The target in this example is a cellulose-binding domain from Micromonospora, and the binder is a nanobody. Domains of this family typically hold cellulose against exposed aromatic residues, and this site has the same character: broad tryptophan rings set among strands of small, polar, mostly uncharged residues. There is little charge to pair with. A binder must therefore cover flat greasy rings while fitting closely against short side chains and exposed backbone. Every structure and every verdict on binding below was computed, and nothing was tested at the bench.

Target sequence: MTVRTTGGGEPPTGGCRVTYAANSWSTGFTGSIAVANTGASAWPNWTLTFRFTGNQQVTQGWSAKFSQSGQQVTVTNESWNGTVAVKGSVSVGFNATYSGTNAAPVGFAVNGTPCTVN

Starting binder sequence: QVQLVESGGGLVQAGGSLRLSCAASGSIYKVIMAGWYRQAPGKQRELVAAIDGDGKLHYADSVKGRFTISRDNAKNTVYLQMNSLKPGDTAVYYCNLVVLEGGRNYMYWGQGTQVTVSS

Computed backbone of the complex, before any changes:
């Protein structure tokens, strides 16, 4: 049996899983994000990042601090929900505006590690 | 629409207790988050306590062991029991509710109730 190895590393994978849902109307939407720690170590704090592909703009958020620069969104824990145990999860939500197509975001990552998306 | 009516604030001596209530009027389909925030003069509004959509309770470190958040779903009312009050707890306390209705999330704030703790 020959074991194959690849030169160079693969990107980090499998440390987080995101469930994203949105309900839209003509000019706005509400989004919900559940973030699961599927890695080997607890998070003492977390930063979730993702990118919209259109003109979506976050207007309100809860259970986290939301900031946005262009299409890039950064979501950081509050003082009370930064610790996420292995197999634990945290949920956050937001309201936003958009026009045209409201595609789901891409590039979900937690603490710099790409997440799988349900 | 939902309106939040807060009660239970006031002046109390250090070591005392107060119970804040936040009654939500109107039809509530599903609560996604309920919480109490406070804002002292010259400070940013900060979370004091919250109940998330899974029913988990969350507290700021400064109030753990002294404050208890609870909710009565039948009465659509959120409570904050505040024991062992300290002058540093002096602030305007705001109720915050996020509800899901008709596929949208709506965020509501109360007008705030003053809590003053004298030493």
């Amino acid at each position: 049996m020959t074991v194959r190895t690849t030169g160079g590393g693969e990107p980090p994978t499998g440390g987080c899983r995101v469930t994203y849902a949105a309900n839209s109307w003509s000019t706005g939407f509400t989004g919900s994000i559940a973030v699961a720690n599927t890695g080997a170590s607890a998070w003492p704090n977390w930063t979730l990042t993702f990118r919209f592909t259109g003109n979506q703009q976050v207007t309100q958020g809860w259970s986290a601090k939301f900031s946005q620069s262009g299409q890039q969104v950064t979501v950081t824990n509050e003082s009370w929900n930064g610790t996420v145990a292995v197999k634990g999860s945290v949920s956050v939500g937001f309201n936003a505006t958009y026009s045209g197509t409201n595609a789901a975001p891409v590039g979900f990552a937690v603490n710099g590690t790409p997440c799988t998306v349900n | 629409q939902v309106q939040l009516v807060e009660s239970g604030g006031g002046l109390v001596q250090a070591g005392g207790s107060l119970r804040l209530s936040c009654a939500a009027s109107g039809s509530i389909y599903k609560v996604i988050m309920a919480g109490w925030y406070r804002q002292a003069p010259g400070k940013q509004r900060e979370l004091v306590a919250a109940i998330d959509g899974d029913g988990k309770l969350h507290y700021a470190d400064s109030v753990k062991g002294r404050f208890t958040i609870s909710r009565d779903n039948a009465k659509n009312t959120v409570y904050l029991q505040m024991n062992s009050l300290k002058p540093g707890d002096t602030a305007v306390y705001y109720c915050n509710l996020v509800v899901l209705e008709g596929g949208r999330n709506y965020m509501y704030w109360g007008q705030g109730t003053q809590v003053t703790v004298s030493s």

The modelling gave no trustworthy placement for this starting binder, which served as the first parent sequence. Each mutant was compared with the parent sequence of the moment and replaced it only if it scored higher.

### N105→G

The first mutation fell in CDR3, the longest binding loop. What the binder's N105 touched could not be said, because the parent had no reliable pose. The mutant scored far above the parent sequence and became the new parent. G105 now made backbone hydrogen bonds to the target's T30 and N95. Glycine has no side chain, which may have let the loop come close enough for these bonds.

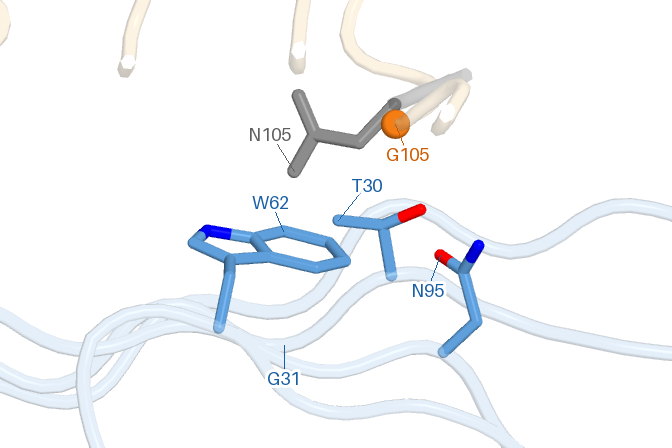
The N105→G mutation near target residues T30, G31, W62 and N95, with the old side chain in gray, the new residue in orange and the target in blue. Each close-up shows one of several predicted models, with close polar atoms joined by dashes; the description keeps to bonds found in a majority of the models.

### Y59→E, R104→Y and M107→T

Three binder residues changed together. Y59, in CDR2, had no steady contact with the target. In CDR3, R104 lay against W25 and M107 against W62. The combination was predicted to impair binding severely, so the parent sequence stayed. No reliable pose remained, so the contacts cannot show which mutation did the damage.

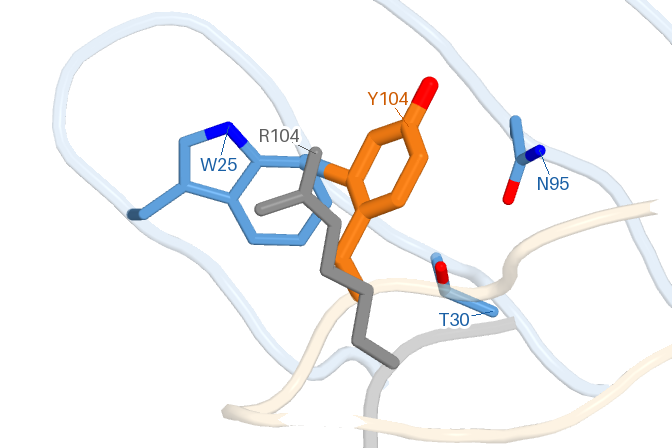
The R104→Y mutation near target residues W25, T30 and N95.

### G103→Y, R104→W and M107→Q

All three mutations were in CDR3. G103 made only light contact with the target's N23 and T30, while R104 covered W25 and M107 covered W62. This mutant scored far below the parent sequence, which was kept. Again the pose could not be trusted, and the blame could not be divided among the three.

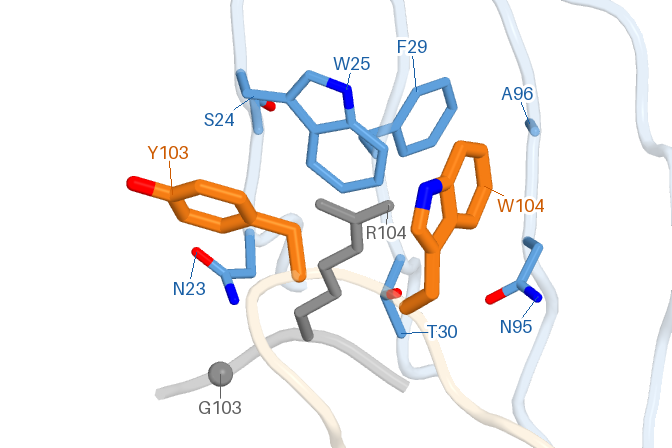
The R104→W and G103→Y mutations near target residues N23, W25, T30 and N95.

### R104→W

Here the tryptophan was tried alone, replacing the arginine that rested on W25. It was expected to hurt binding badly, and the parent sequence was retained. W104 reached W25, G28, N95 and A96, but the whole binder shifted. D54 gained a hydrogen bond to S91 and the backbone of G103 one to T30, while G105 lost its backbone bond to T30. The large indole probably fitted only by displacing the rest of the interface. Its effect alone could account for much of the previous mutant's fall.

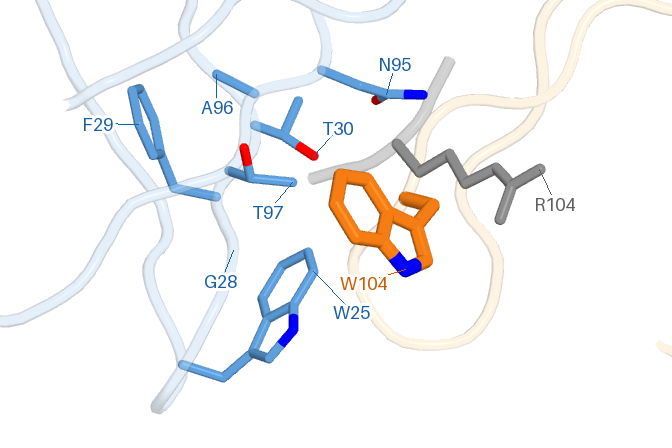
The R104→W mutation near target residues W25, G28, N95 and A96, with the old binder laid onto the new pose.

### M107→N

M107 was the CDR3 residue lying against the target's W62. With asparagine in its place, the mutant scored below the parent sequence and was set aside. N107 touched only Q60 and G61, and lightly. Asparagine is shorter than methionine, which may be why the contact with W62 was lost.

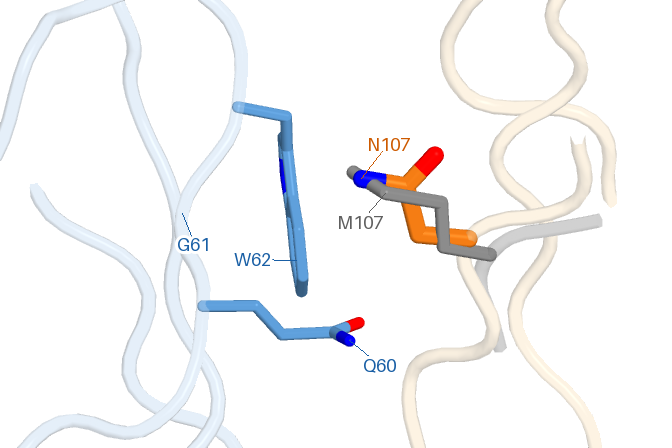
The M107→N mutation near target residues Q60, G61 and W62.

### H58→Y

H58, in CDR2, sat against the target's W80. Its replacement by tyrosine was predicted to improve binding, and Y58 was carried forward. The new residue still covered W80, and M107 now also reached Q60. Tyrosine's larger, less polar ring is probably a better partner for tryptophan than histidine's.

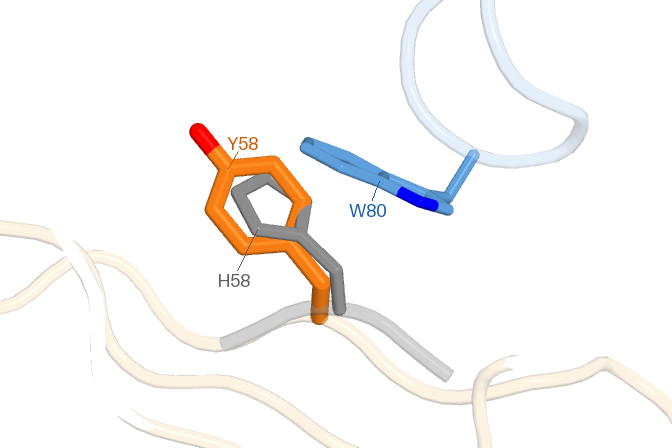
The H58→Y mutation beside the target's W80.

### I32→F, G102→R and M107→E

I32, in CDR1, lay on W62. In CDR3, G102 brushed N23, and M107 contacted Q60 and W62. The triple mutant scored above the parent sequence, and all three mutations were carried forward. F32 spread over W62, S91, V92 and G93. R102 still only brushed N23, and E107 kept light contact with Q60 and W62. Elsewhere, K56 gained a hydrogen bond to the backbone of S89, and Y58 reached N81. The wider reach of F32 is a plausible source of the gain, but the three mutations were not separated.

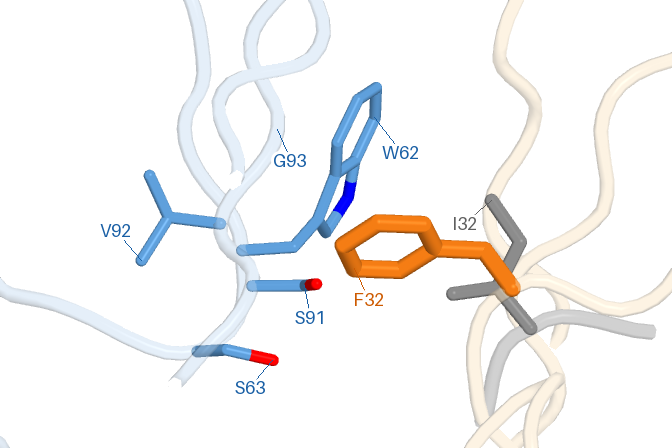
The I32→F mutation near target residues W62, S63, S91, V92 and G93.

### R104→G

This mutation removed the arginine side chain that covered W25. The score was essentially unchanged, so the parent sequence kept R104. G104 lightly touched W25, T30 and N95, and the G105 backbone lost its bond to T30. In return, F32 gained S63, L100 gained W62, and E107 formed a hydrogen bond to W62. These gains may have balanced the losses.

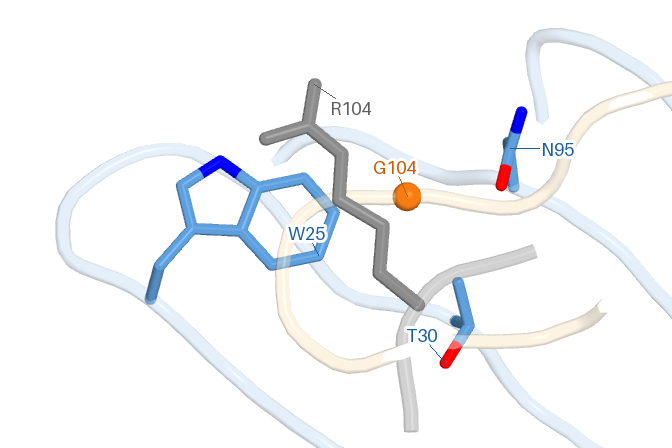
The R104→G mutation near target residues W25, T30 and N95.

### D54→I, L100→E and G103→Y

D54, in CDR2, had no steady contact. In CDR3, L100 lightly touched T30 and S32, and G103 lightly touched N23 and T30. Together the changes were expected to hurt binding, and none was kept. I54 met S89 and S91, E100 made a hydrogen bond to N23, and Y103 covered N23 and W25 while its backbone bonded to T30. Yet the pose shifted, and F32 lost S91, V92 and G93. That loss may have outweighed the new contacts.

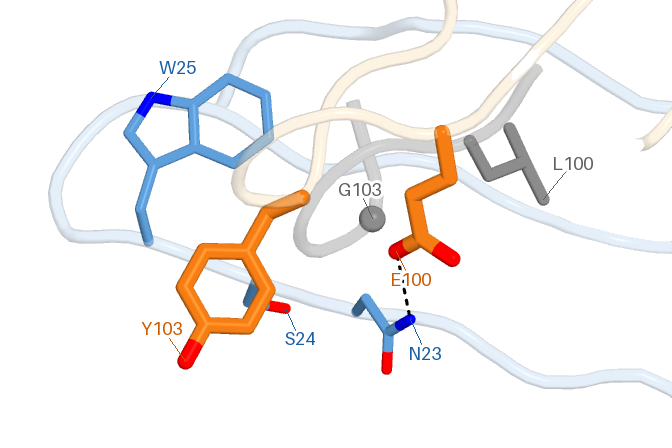
The G103→Y and L100→E mutations near target residues N23 and W25, with the old binder laid onto the new pose.

### L100→E

The glutamate was next tested by itself, in place of the leucine that lightly touched T30 and S32. The mutant scored far below the parent sequence, which remained in use. E100 again bonded to N23, and F32 again lost S91, V92 and G93. Replacing a greasy side chain with a charged one probably cost more than a single hydrogen bond returned.

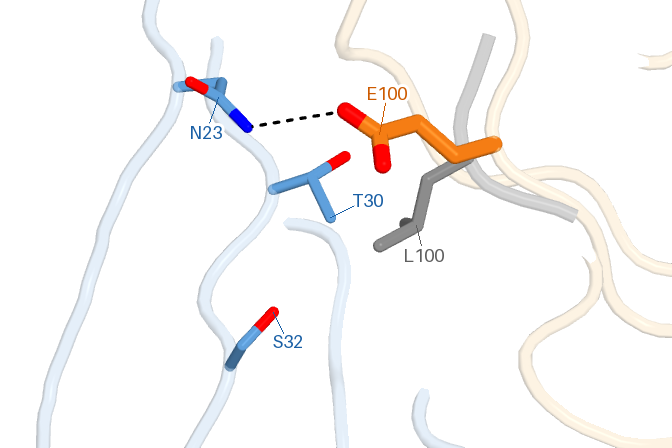
The L100→E mutation near target residues N23, T30 and S32.

### G103→Y, R104→G and G105→F

These three neighbours form the tip of CDR3's contact. G103 brushed N23 and T30, R104 covered W25, and G105 held T30 and N95 through its backbone. The mutant was predicted to improve binding, and all three mutations entered the parent sequence. Y103 took over W25, while G104 touched W25, T30 and N95 lightly. F105 covered T30, W62, G93, F94 and N95 and kept its backbone bond to N95. F32 also gained S63, and L100 settled on T30. Since R104→G alone had changed little, the gain more likely came from the two new aromatic rings, or from the combination.

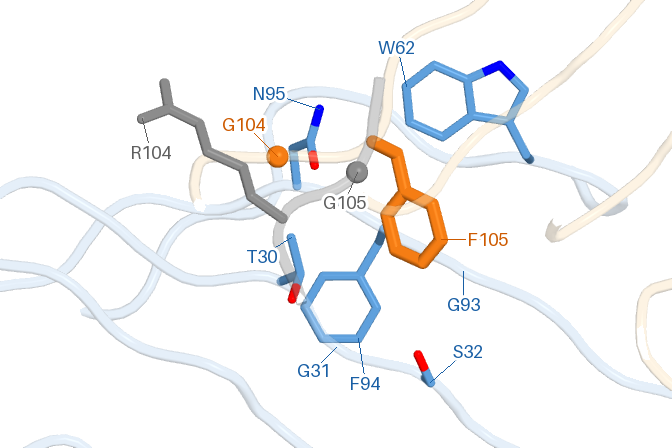
The G105→F and R104→G mutations near target residues T30, W62, G93, F94 and N95.

### F105→L

F105 was the ring lying across T30, W62, G93, F94 and N95. Leucine in its place scored below the parent sequence, so phenylalanine stayed. L105 kept the backbone bond to N95 and most of the packing, but its side chain no longer covered N95, and F32 lost S91. Leucine is smaller and has no aromatic ring, which probably made it a poorer cover.

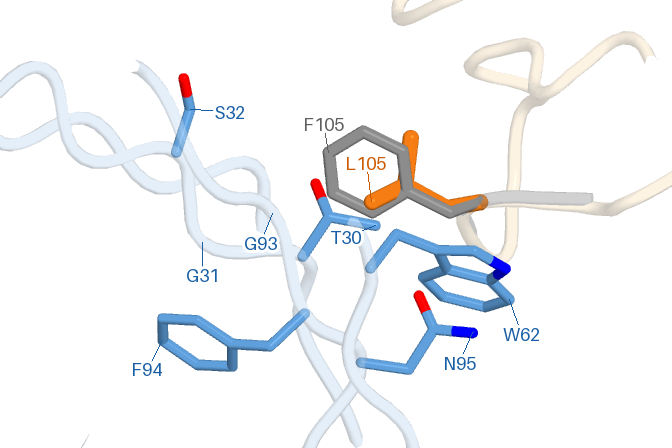
The F105→L mutation near target residues T30, W62, G93, F94 and N95.

### R102→G, G104→R and F105→M

R102 lightly touched W25, G104 lightly touched W25, T30 and N95, and F105 made its broad contact. The set was predicted to impair binding, and the parent sequence was unchanged. G102 brushed N23 and T30, and R104 touched the same residues as G104 had. M105 packed only on W62 and G93, though its backbone still bonded to N95. This narrower coverage may explain the fall, but the mutations came together.

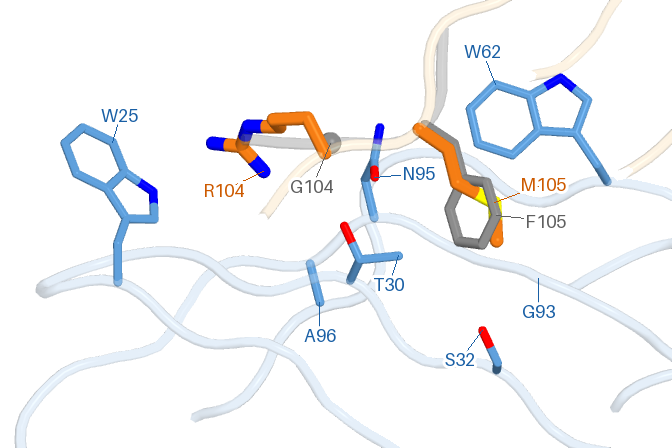
The F105→M and G104→R mutations near target residues W25, T30, W62, G93 and N95.

### F105→H

Histidine then replaced the same broad phenylalanine. It was expected to hurt binding greatly, and F105 was retained. H105 still packed on T30, W62, G93 and F94. Its side chain added hydrogen bonds to N95 and to the backbone of F94, and its own backbone stayed bonded to N95. More hydrogen bonds did not help, perhaps because a polar ring suits this largely greasy contact less well.

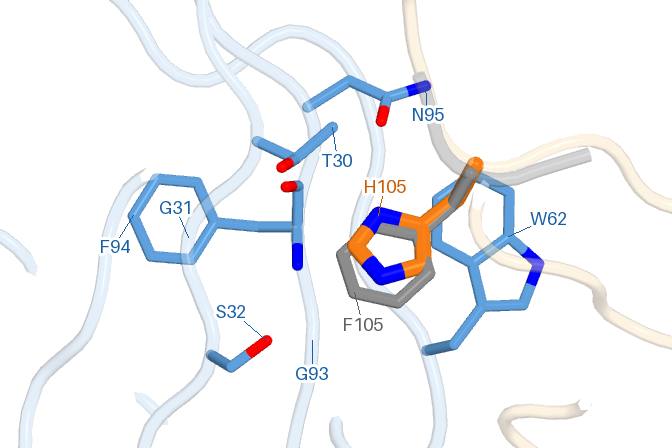
The F105→H mutation near target residues T30, W62, G93, F94 and N95.

### F32→I, M33→L and F105→M

F32 covered W62, S63, S91, V92 and G93. Its CDR1 neighbour M33 lay on W80, and F105 made its usual broad contact. The mutant scored below the parent sequence, and none of its changes was adopted. I32 had no steady contact, L33 still met W80, and M105 kept all its partners except the packing on N95. Losing the ring at position 32 is a likely contributor, though not an isolated one.

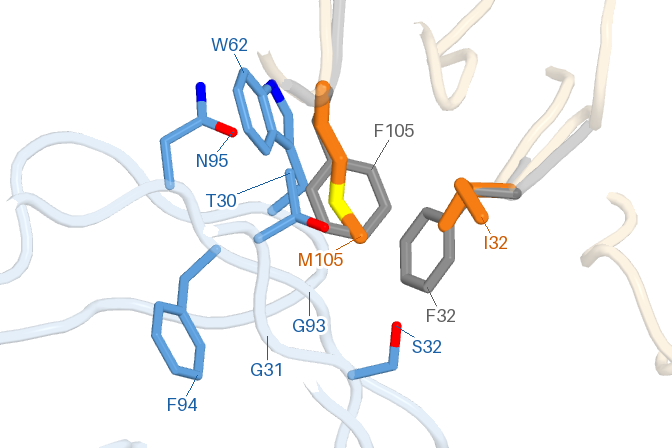
The F105→M and F32→I mutations near target residues T30, W62, G93, F94 and N95.

### Y58→E, Y59→T and Y103→F

Y58 covered W80 and N81, Y59 lightly touched W80, and Y103 lay on W25. Together the mutations were predicted to impair binding severely, and the parent sequence held. E58 still met W80 and N81, and F103 still met W25. T59 had no steady contact, and F32 lost S91. These modest changes do not fully explain so large a drop, although a charge against W80 may have contributed.

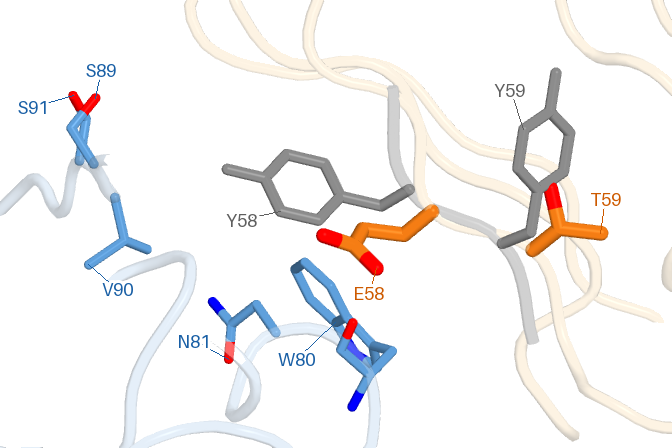
The Y58→E and Y59→T mutations near target residues W80, N81, S89, V90 and S91.

### Y58→K

Lysine alone now replaced the tyrosine on W80 and N81. The mutant scored far below the parent sequence, which again stood. K58 only grazed W80, F32 lost G93, and L47 lost W80. New contacts from M33 to S63, D52 to W80 and D54 to V90 did not compensate. A flexible, charged chain probably covers tryptophan less well than an aromatic ring.

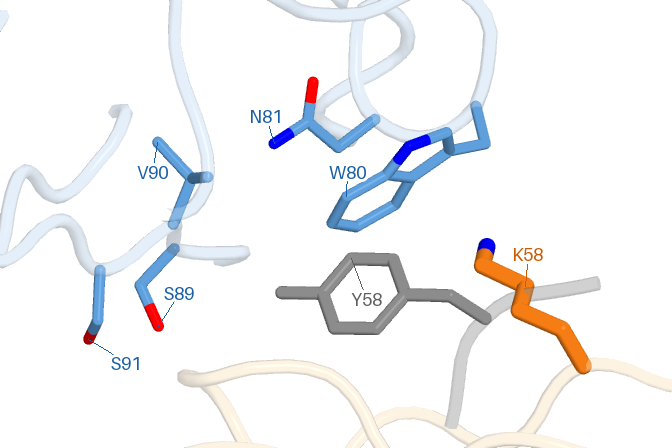
The Y58→K mutation near target residues W80, N81, S89, V90 and S91.

### What this target wants from a binder

The best design was the parent sequence formed by G103→Y, R104→G and G105→F, which scored far above the starting binder.

Final binder sequence: QVQLVESGGGLVQAGGSLRLSCAASGSIYKVFMAGWYRQAPGKQRELVAAIDGDGKLYYADSVKGRFTISRDNAKNTVYLQMNSLKPGDTAVYYCNLVVLERYGFYEYWGQGTQVTVSS

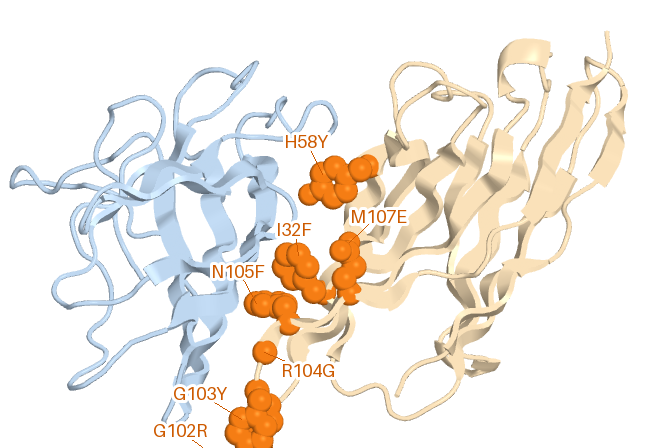
The whole final complex, with the target in pale blue, the binder in pale orange and the side chains that differ from the start shown as orange spheres.

The predictions favor greasy and aromatic side chains spread over the target's tryptophans. Position 105 carried the broadest CDR3 contact and favored phenylalanine: leucine and histidine each scored lower alone, and methionine appeared only in weaker combinations. Position 58 favored tyrosine against W80. Histidine was poorer and lysine much poorer, while glutamate was tried only in a failing group.

Position 32 appears to want phenylalanine over W62 and the strand from S91 to G93, although it was never tested alone. Position 100 should stay greasy, since glutamate was strongly unfavorable by itself. Tyrosine at 103 covered W25 in the best design, but it also appeared in failing groups, so its own value is uncertain.

Position 104 tolerated arginine or glycine about equally, whereas tryptophan alone was very costly. At 107, contact with W62 seems worth keeping: asparagine lost it and scored lower, while glutamate kept it within a successful group. M33 and L47 also lay on W80, and V98 on W62, but none of these was tested alone.

The main things to avoid are charge at positions 58 and 100, and bulk that shifts the binder. An added hydrogen bond, the predictions suggest, is a poor trade for lost aromatic coverage.